# Antibody variants against a Pleurotus inhibitor I9 domain-containing protein

The target is an inhibitor I9 domain-containing protein from Pleurotus: MHVGHFIILFKPHVSLPEVKEYAKQILHQGGEITHEFDFIKGFAAALTDQSLQTLQSLRDNDIVDSIEPDQRVTTQG

The starting Fv, with its heavy chain (HC) and light chain (LC) each numbered sequentially: VH: EVQLVESGGGLVQPGGSLRLSCAASGFTFSNSYIHWVRQAPGKGLEWVARIAIQADLTRYADSVKGRFTISADTSKNTAYLQMNSLRAEDTAVYYCSRSRYGHPDGLDVWGQGTLVTVSS VL: DIQMTQSPSSLSASVGDRVTITCRASQDIIEFLAWYQQKPGKAPKLLIYSADNLQSGVPSRFSGSRSGTDFTLTISSLQPEDFATYYCQQYYLARLTFGQGTKVEIK

The two are predicted to dock like this:
Amino acid sequence: MHVGHFIILFKPHVSLPEVKEYAKQILHQGGEITHEFDFIKGFAAALTDQSLQTLQSLRDNDIVDSIEPDQRVTTQG
Amino acid sequence: EVQLVESGGGLVQPGGSLRLSCAASGFTFSNSYIHWVRQAPGKGLEWVARIAIQADLTRYADSVKGRFTISADTSKNTAYLQMNSLRAEDTAVYYCSRSRYGHPDGLDVWGQGTLVTVSS
Amino acid sequence: DIQMTQSPSSLSASVGDRVTITCRASQDIIEFLAWYQQKPGKAPKLLIYSADNLQSGVPSRFSGSRSGTDFTLTISSLQPEDFATYYCQQYYLARLTFGQGTKVEIK
Repeated sequence: MHVGHFIILFKPHVSLPEVKEYAKQILHQGGEITHEFDFIKGFAAALTDQSLQTLQSLRDNDIVDSIEPDQRVTTQG
Repeated sequence: EVQLVESGGGLVQPGGSLRLSCAASGFTFSNSYIHWVRQAPGKGLEWVARIAIQADLTRYADSVKGRFTISADTSKNTAYLQMNSLRAEDTAVYYCSRSRYGHPDGLDVWGQGTLVTVSS
Repeated sequence: DIQMTQSPSSLSASVGDRVTITCRASQDIIEFLAWYQQKPGKAPKLLIYSADNLQSGVPSRFSGSRSGTDFTLTISSLQPEDFATYYCQQYYLARLTFGQGTKVEIK
């Protein structure tokens, strides 16, 4: 079940391969990657309850820097 | 048997509208992504739109954004593509296809296609 | 969007030949690449998903491989029913993109 669209930013110490592995986990949890950012470690994603919980846990463990609603996408839905 | 069946294609003038249907059977519709993929005569495949059924989340190719609307009716196990402001370059066979929620396996089920011709 | 560049655009081959088709992604898509077969007048059919996983019911003469952003579809011994057009397609990003296709013809 999708719960919305978010922008996820990762801490600087997280490697780009690790960011890709988290993106892959989101896909396997039923989420979607809508955009990868060029200049900052992160991506825009549509999340499920499960993938949101995964990212919140990563934020609690100093892997994810922020999880913010994607204001641009909410105007369509 | 897992199946998708398109309908609603036909001849329409530029600027006109048409609604395509994609009827699903043999799988859990609500756990699916439904896509529309089109193929102009003699050309390759072009992804058009997708709906994540469970979340009612939609995505569109830039070429159709603002003109086409994908939707679904879970009570009928049917997805729709509402096509407005049609142009000659929208002429194609339109396929619906499925990908599975939580299993990124590509587009594993396809319908037979329905032809849309946009001509004066 | 991610561009998928296929080569060659067409090839001629004989029954029994080894056939190789390549596809390059314009950015890293990890393993999220699929291959499809399409015969004239028919819908595409999924052959390979996640770069190298064979779809159920697809003959073992088909295989896929990945090296970075380069992907390869191989038919080890071409059969008469394999004359078709083949497409690669990325599904890493939500907006899907296809390669332009490779037509495999009888020599």

All structures and binding changes described here are computational predictions, not observations.

## Variant 1

The bottom line on HC A52P + A55P is essentially unchanged predicted binding, so the starting Fv remains the working design. Both CDR-H2 alanines lie by target His2, Ala55 packing against it and Ala52 only grazing it. Neither proline keeps a persistent contact, but HC Gln54 picks up His2 and the HC Asp56 backbone hydrogen-bonds to target His5, which may compensate.

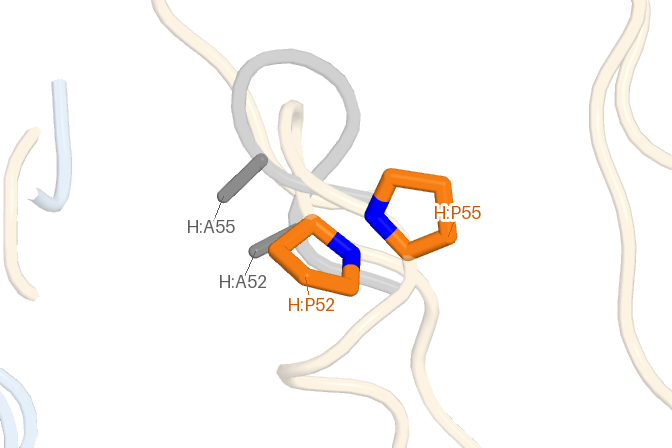
HC A52P + A55P, with the old binder overlaid on the new pose, old side chains gray and new ones orange; target residues, blue in these close-ups, are too distant to appear. Only one of the repeated predictions is pictured each time, with dashes for its possible hydrogen bonds; the description keeps to bonds found in a majority of the models.

## Variant 2

With LC I30E installed, the Fv is predicted to be a far inferior binder. Ile30 in CDR-L1 packs against target Lys20, and with glutamate there is no reliable docking. An acid beside lysine looks attractive, but this position probably needs nonpolar contact with the lysine's aliphatic stem.

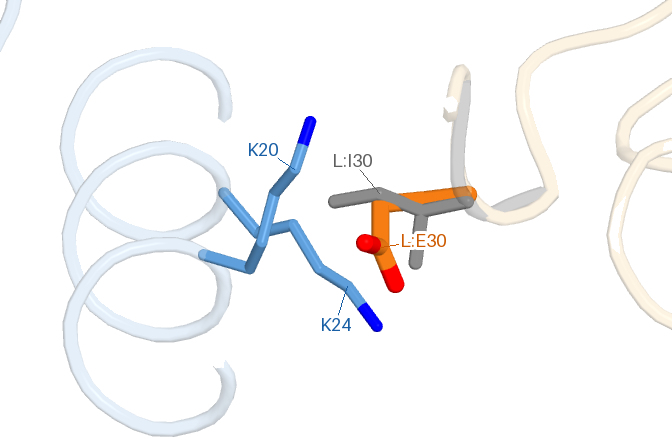
LC I30E with target Lys20 and Lys24.

## Variant 3

In predicted binding, LC E31K + Y92H is a long step backward. Glu31 in CDR-L1 forms a salt bridge with target Lys24, while Tyr92 in CDR-L3 lies against target Ala23, Leu27 and Glu36 and hydrogen-bonds to the last. The variant has no dependable pose. Charge repulsion and a smaller ring are both plausible causes.

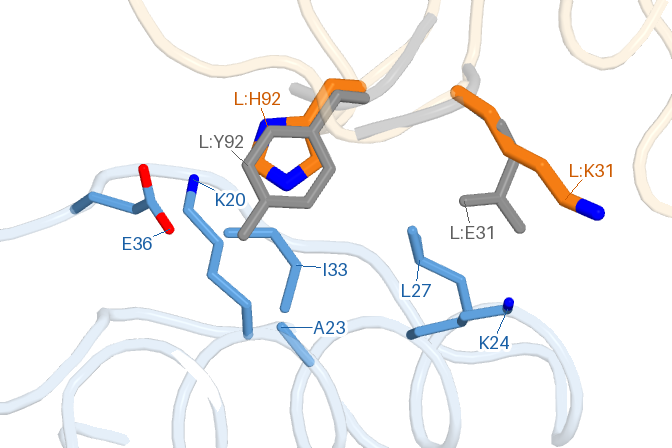
LC E31K + Y92H on the earlier pose, with target Ala23, Lys24, Leu27 and Glu36.

## Variant 4

HC L57Q + LC Y92Q comes out with much poorer predicted binding. Leu57 in CDR-H2 rests on target His2 and His5, and Tyr92 covers the helix at target Ala23 and Leu27. Flexible amides probably replace these packing surfaces badly, though without a credible complex I cannot apportion the loss.

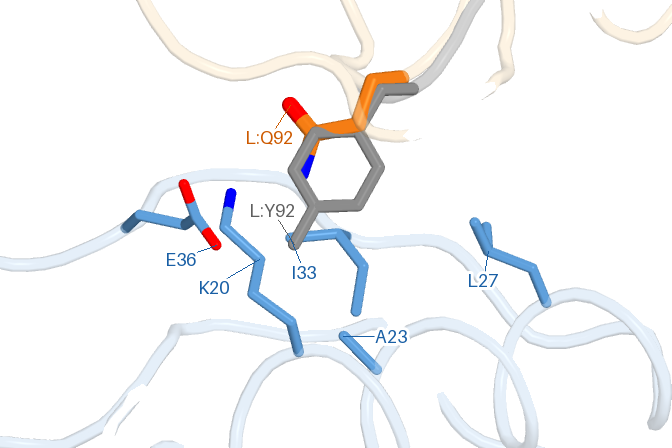
LC Y92Q on the earlier pose, with target Ala23, Leu27 and Glu36.

## Variant 5

Carrying HC Y33A + LC Y92R, the Fv is expected to bind far more weakly, and its placement becomes uncertain. Tyr33 in CDR-H1 contacts target His2 and Glu32 and hydrogen-bonds to the Gly30 backbone, all presumably beyond alanine's reach. Arg92 could in principle pair with target Glu36, but it would also put charge beside Leu27.

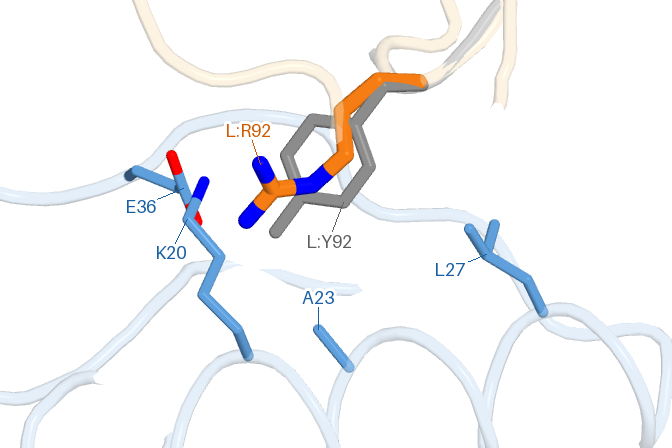
LC Y92R on the earlier pose, with target Ala23, Leu27 and Glu36.

## Variant 6

For predicted binding, HC G102I + H103E is an improvement, and it becomes the working design. In CDR-H3, Gly102 only skims the target and His103 makes no lasting contact. Ile102 also touches lightly, but Glu103 packs against target His28 and hydrogen-bonds to it through both backbone and side chain.

HC Pro104 gives up His28 as LC Phe32 gains it, LC Ile30 reaches target Lys24, and LC Tyr92 adds a hydrogen bond to target Lys20. The firmer hold on His28 is a likely explanation, although the substitutions are not tested separately.

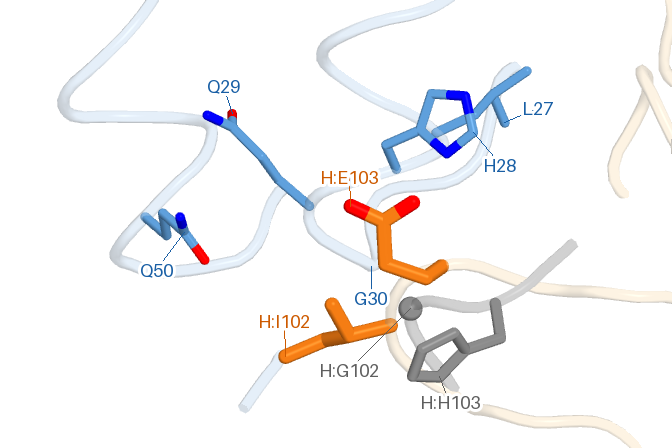
HC G102I + H103E with target Leu27, His28, Gln29, Gly30 and Gln50.

## Variant 7

The verdict on HC R59N + LC R95N is poorer predicted binding. In the working design, Arg59 in CDR-H2 forms a salt bridge with target Glu32, whereas Asn59 merely brushes Glu32 and Thr34. LC Ala94 also loses its packing on Glu32. LC position 95 has no stable contact either way, but could act indirectly, so the lost bridge need not be the cause.

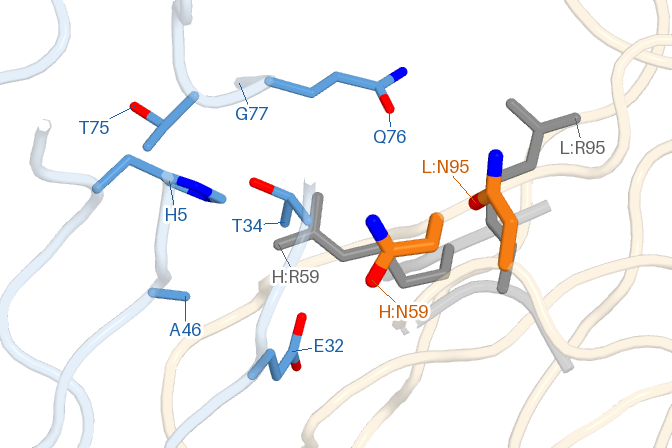
HC R59N + LC R95N with target His5, Glu32 and Thr34.

## Variant 8

With LC I30V, the modelled Fv is an inferior binder. Ile30 spans target Lys20 and Lys24, while valine, one carbon smaller, reaches only Lys20. Together with the glutamate result, this suggests that size matters here as well as nonpolar character.

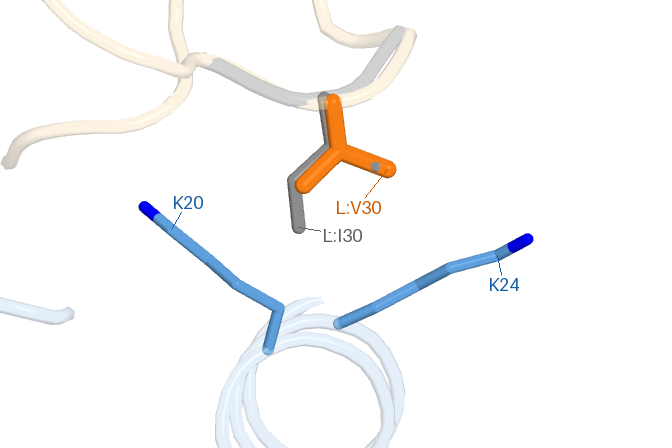
LC I30V with target Lys20 and Lys24.

## Variant 9

LC D28W + Y92L is a major setback for predicted binding, with no trustworthy pose. Asp28 in CDR-L1 packs against target Lys20 and hydrogen-bonds to it through the backbone, an arrangement that tryptophan might crowd. Leu92 stays hydrophobic but cannot make tyrosine's hydrogen bonds to target Lys20 and Glu36.

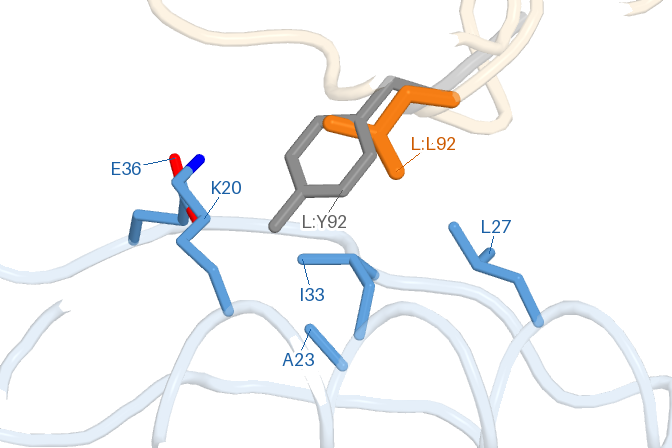
LC Y92L on the earlier pose, with target Lys20, Ala23, Leu27 and Glu36.

## Variant 10

The upshot of LC F32Q is much poorer computed binding. Phe32 in CDR-L1 sits against target Lys24, Leu27 and His28, along one face of the helix. The glutamine variant finds no convincing pose, probably because an amide cannot supply that broad nonpolar surface.

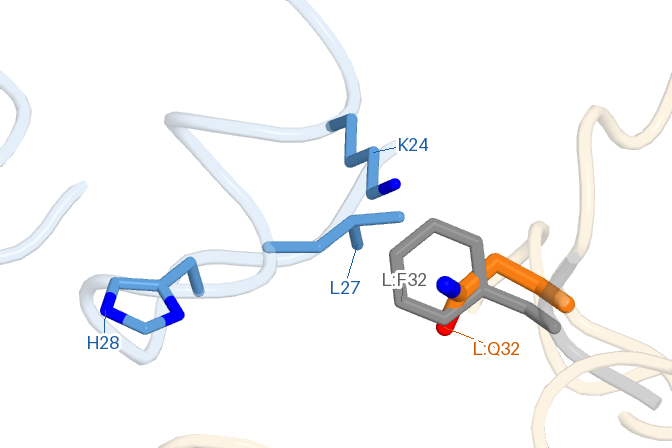
LC F32Q with target Lys24, Leu27 and His28.

## Variant 11

Given LC F32Y, the Fv is again predicted to be a far inferior binder. The ring that meets target Lys24, Leu27 and His28 is retained, yet docking becomes unreliable. I infer a snug, nonpolar site with no room or partner for a hydroxyl.

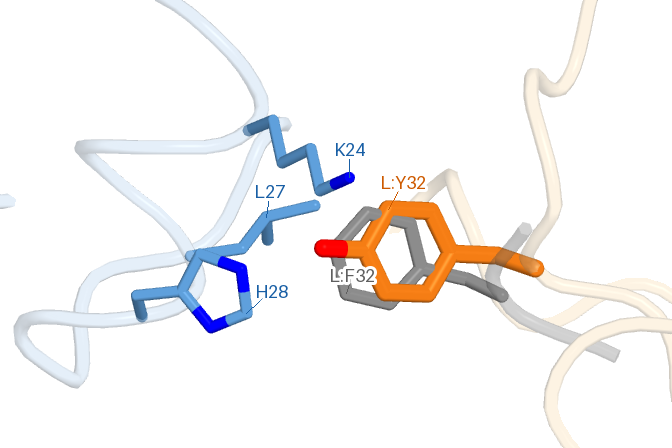
LC F32Y with target Lys24, Leu27 and His28.

## Variant 12

In terms of predicted binding, HC R59S is a step forward and joins the working design. Serine gives up the salt bridge and only grazes target Glu32, but HC Leu57 now packs against target Glu32 and Ala46. A small residue may let that leucine settle onto the strands. The Arg59 bridge is apparently dispensable, so its loss alone does not explain variant 7.

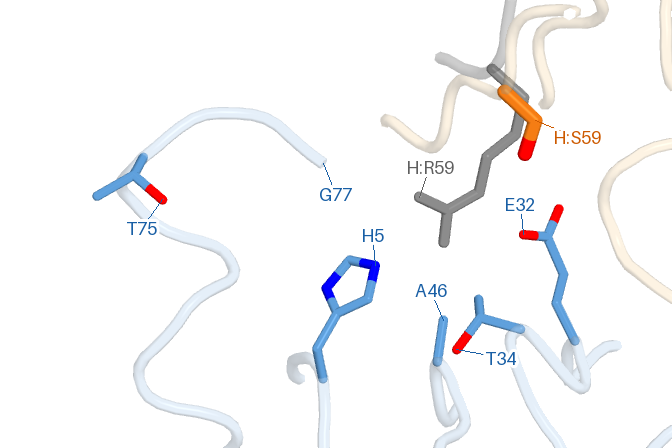
HC R59S with target Glu32, Thr34 and Ala46.

## Variant 13

The bottom line on LC Q27K + Y92F is weaker predicted binding. Gln27 in CDR-L1 now hydrogen-bonds to target Glu36, and lysine exchanges this for a marginal contact with target Asp38. Phe92 keeps the ring packing and adds target Ile33, but loses the hydrogen bonds to Lys20 and Glu36. This is the mildest loss among the position 92 variants, suggesting that the ring matters, though each includes another substitution.

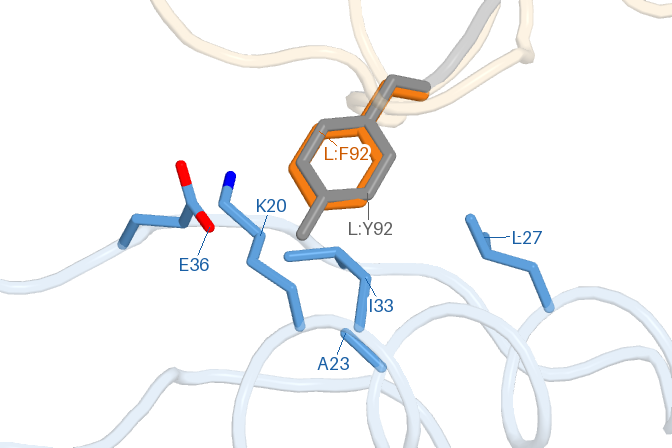
LC Y92F with target Lys20, Ala23, Leu27, Ile33 and Glu36.

## Variant 14

With HC Y33N + S59M in place, the Fv is expected to be an inferior binder. Tyr33 at this stage packs against and hydrogen-bonds to target Glu32, which the shorter asparagine scarcely reaches. Met59 only brushes target Thr34, and HC Leu57 loses Glu32 and Ala46, consistent with a need for something small at 59.

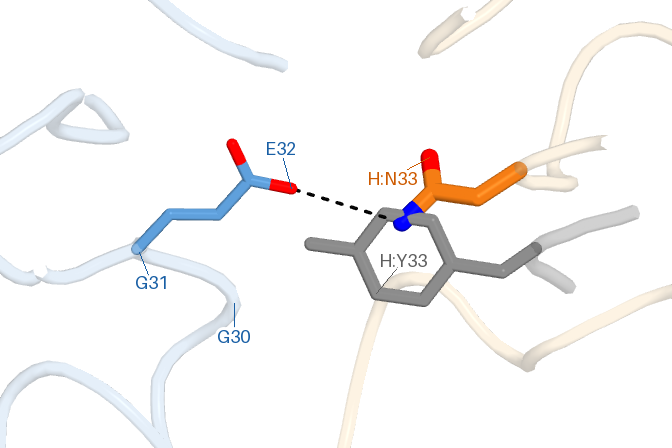
HC Y33N with target Gly30, Gly31 and Glu32.

## Variant 15

HC E103R is a step backward in modelled binding. Arginine preserves the packing and backbone hydrogen bond with target His28 but loses the side-chain hydrogen bond. A carboxylate probably suits the imidazole better than a positive group does.

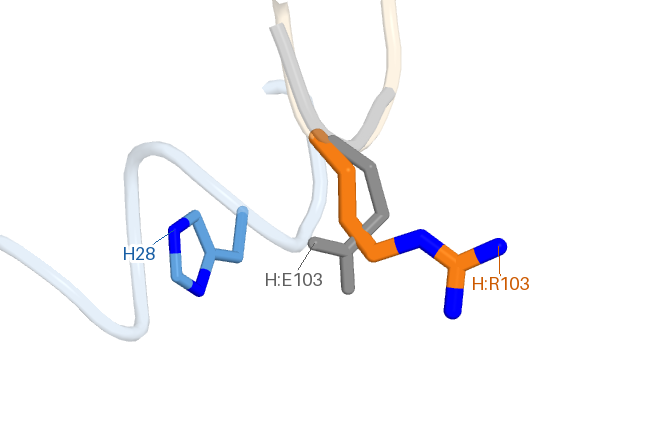
HC E103R with target His28.

## Variant 16

For HC R50Y, the result is much poorer predicted binding and no well-defined complex. Arg50 in CDR-H2 forms a salt bridge with target Glu32. Unlike the bridge from Arg59, this one looks central, although tyrosine's rigid ring might also fit badly.

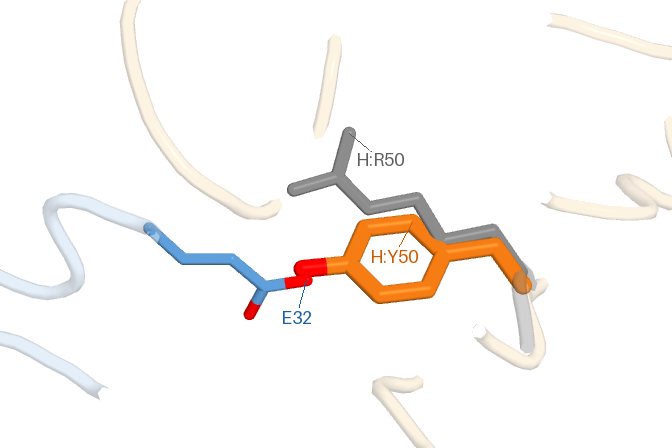
HC R50Y on the earlier pose, with target Glu32.

## Variant 17

With HC E103Q + LC D28Y, the prediction is a far inferior binder. Gln103 keeps its packing and backbone bond with target His28 but loses the side-chain bond, while Tyr28 retains aspartate's contacts with target Lys20. These small differences do not explain so large a drop. Removing acids near histidine and lysine may contribute.

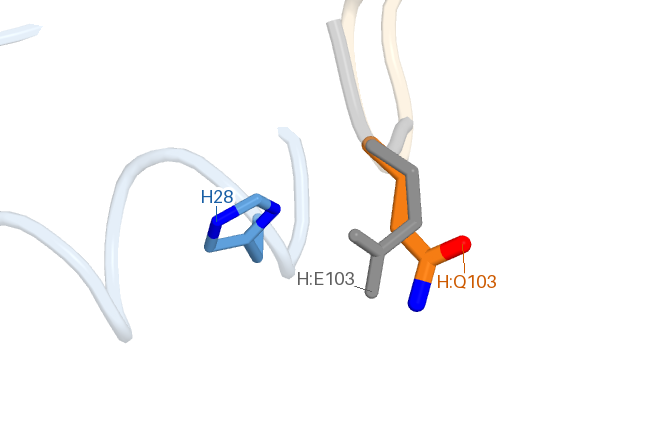
HC E103Q with target His28.

## Variant 18

In predicted binding, HC Y33R improves on the working design and is kept. Arginine preserves the packing against target Glu32, turns tyrosine's hydrogen bond into a salt bridge, and hydrogen-bonds to the target Gly30 backbone. HC Ile102 also settles against target Gln29. Length and positive charge seem to suit this spot, and alanine and asparagine offer neither.

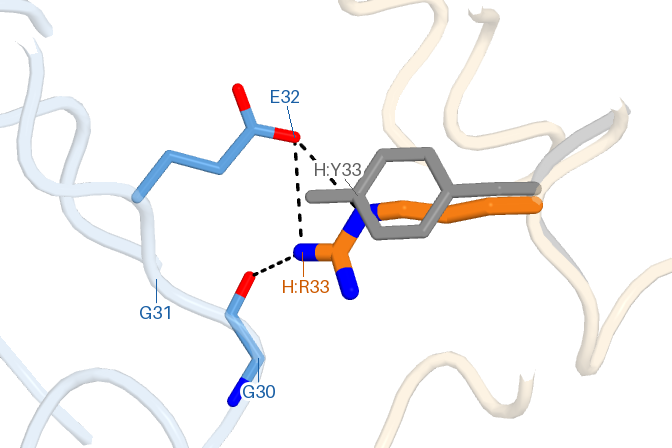
HC Y33R with target Gly30, Gly31 and Glu32.

## The resulting design and what the target wants

The best design is variant 18, carrying HC Y33R + R59S + G102I + H103E with the LC unchanged. Its interface is confidently modelled, and it is predicted to bind far better than the starting Fv.

Its sequence is: VH: EVQLVESGGGLVQPGGSLRLSCAASGFTFSNSRIHWVRQAPGKGLEWVARIAIQADLTSYADSVKGRFTISADTSKNTAYLQMNSLRAEDTAVYYCSRSRYIEPDGLDVWGQGTLVTVSS VL: DIQMTQSPSSLSASVGDRVTITCRASQDIIEFLAWYQQKPGKAPKLLIYSADNLQSGVPSRFSGSRSGTDFTLTISSLQPEDFATYYCQQYYLARLTFGQGTKVEIK

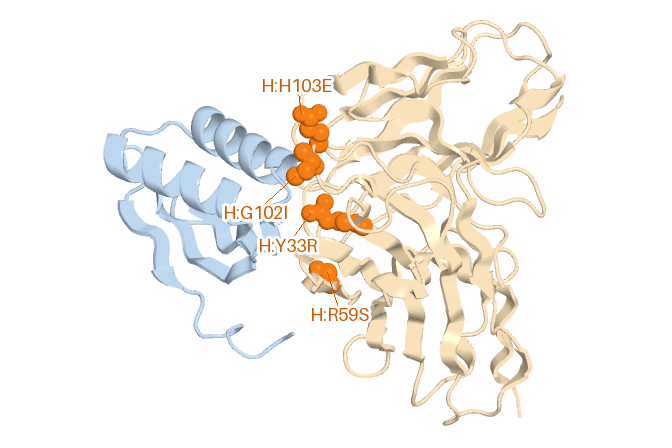
The final complex, target pale blue and binder pale orange, with side chains that differ from the start as orange spheres.

Around target Glu32, the predictions favor arginines at HC 33 and 50, with a small residue at HC 59 beside Leu57, which ends up against target Val3, Glu32 and Ala46. At target His28 they favor glutamate at HC 103, although its side-chain hydrogen bond is absent from the final model. HC Ile102, introduced with it, covers target Gln29.

Along the target helix, they favor the original LC: Ile30 against Lys20 and an unmodified Phe32 ring over Lys24, Leu27 and His28. Less directly, because they were only changed in pairs, they support LC Asp28 by Lys20, Glu31 opposite Lys24, and Tyr92 over Ala23 and Leu27, its hydroxyl joining LC Gln27 at target Glu36.

The changes to avoid, on these predictions, are polar groups at LC 32, a smaller or charged residue at LC 30, and loss of the LC Tyr92 ring, HC Arg50 or the acid at HC 103.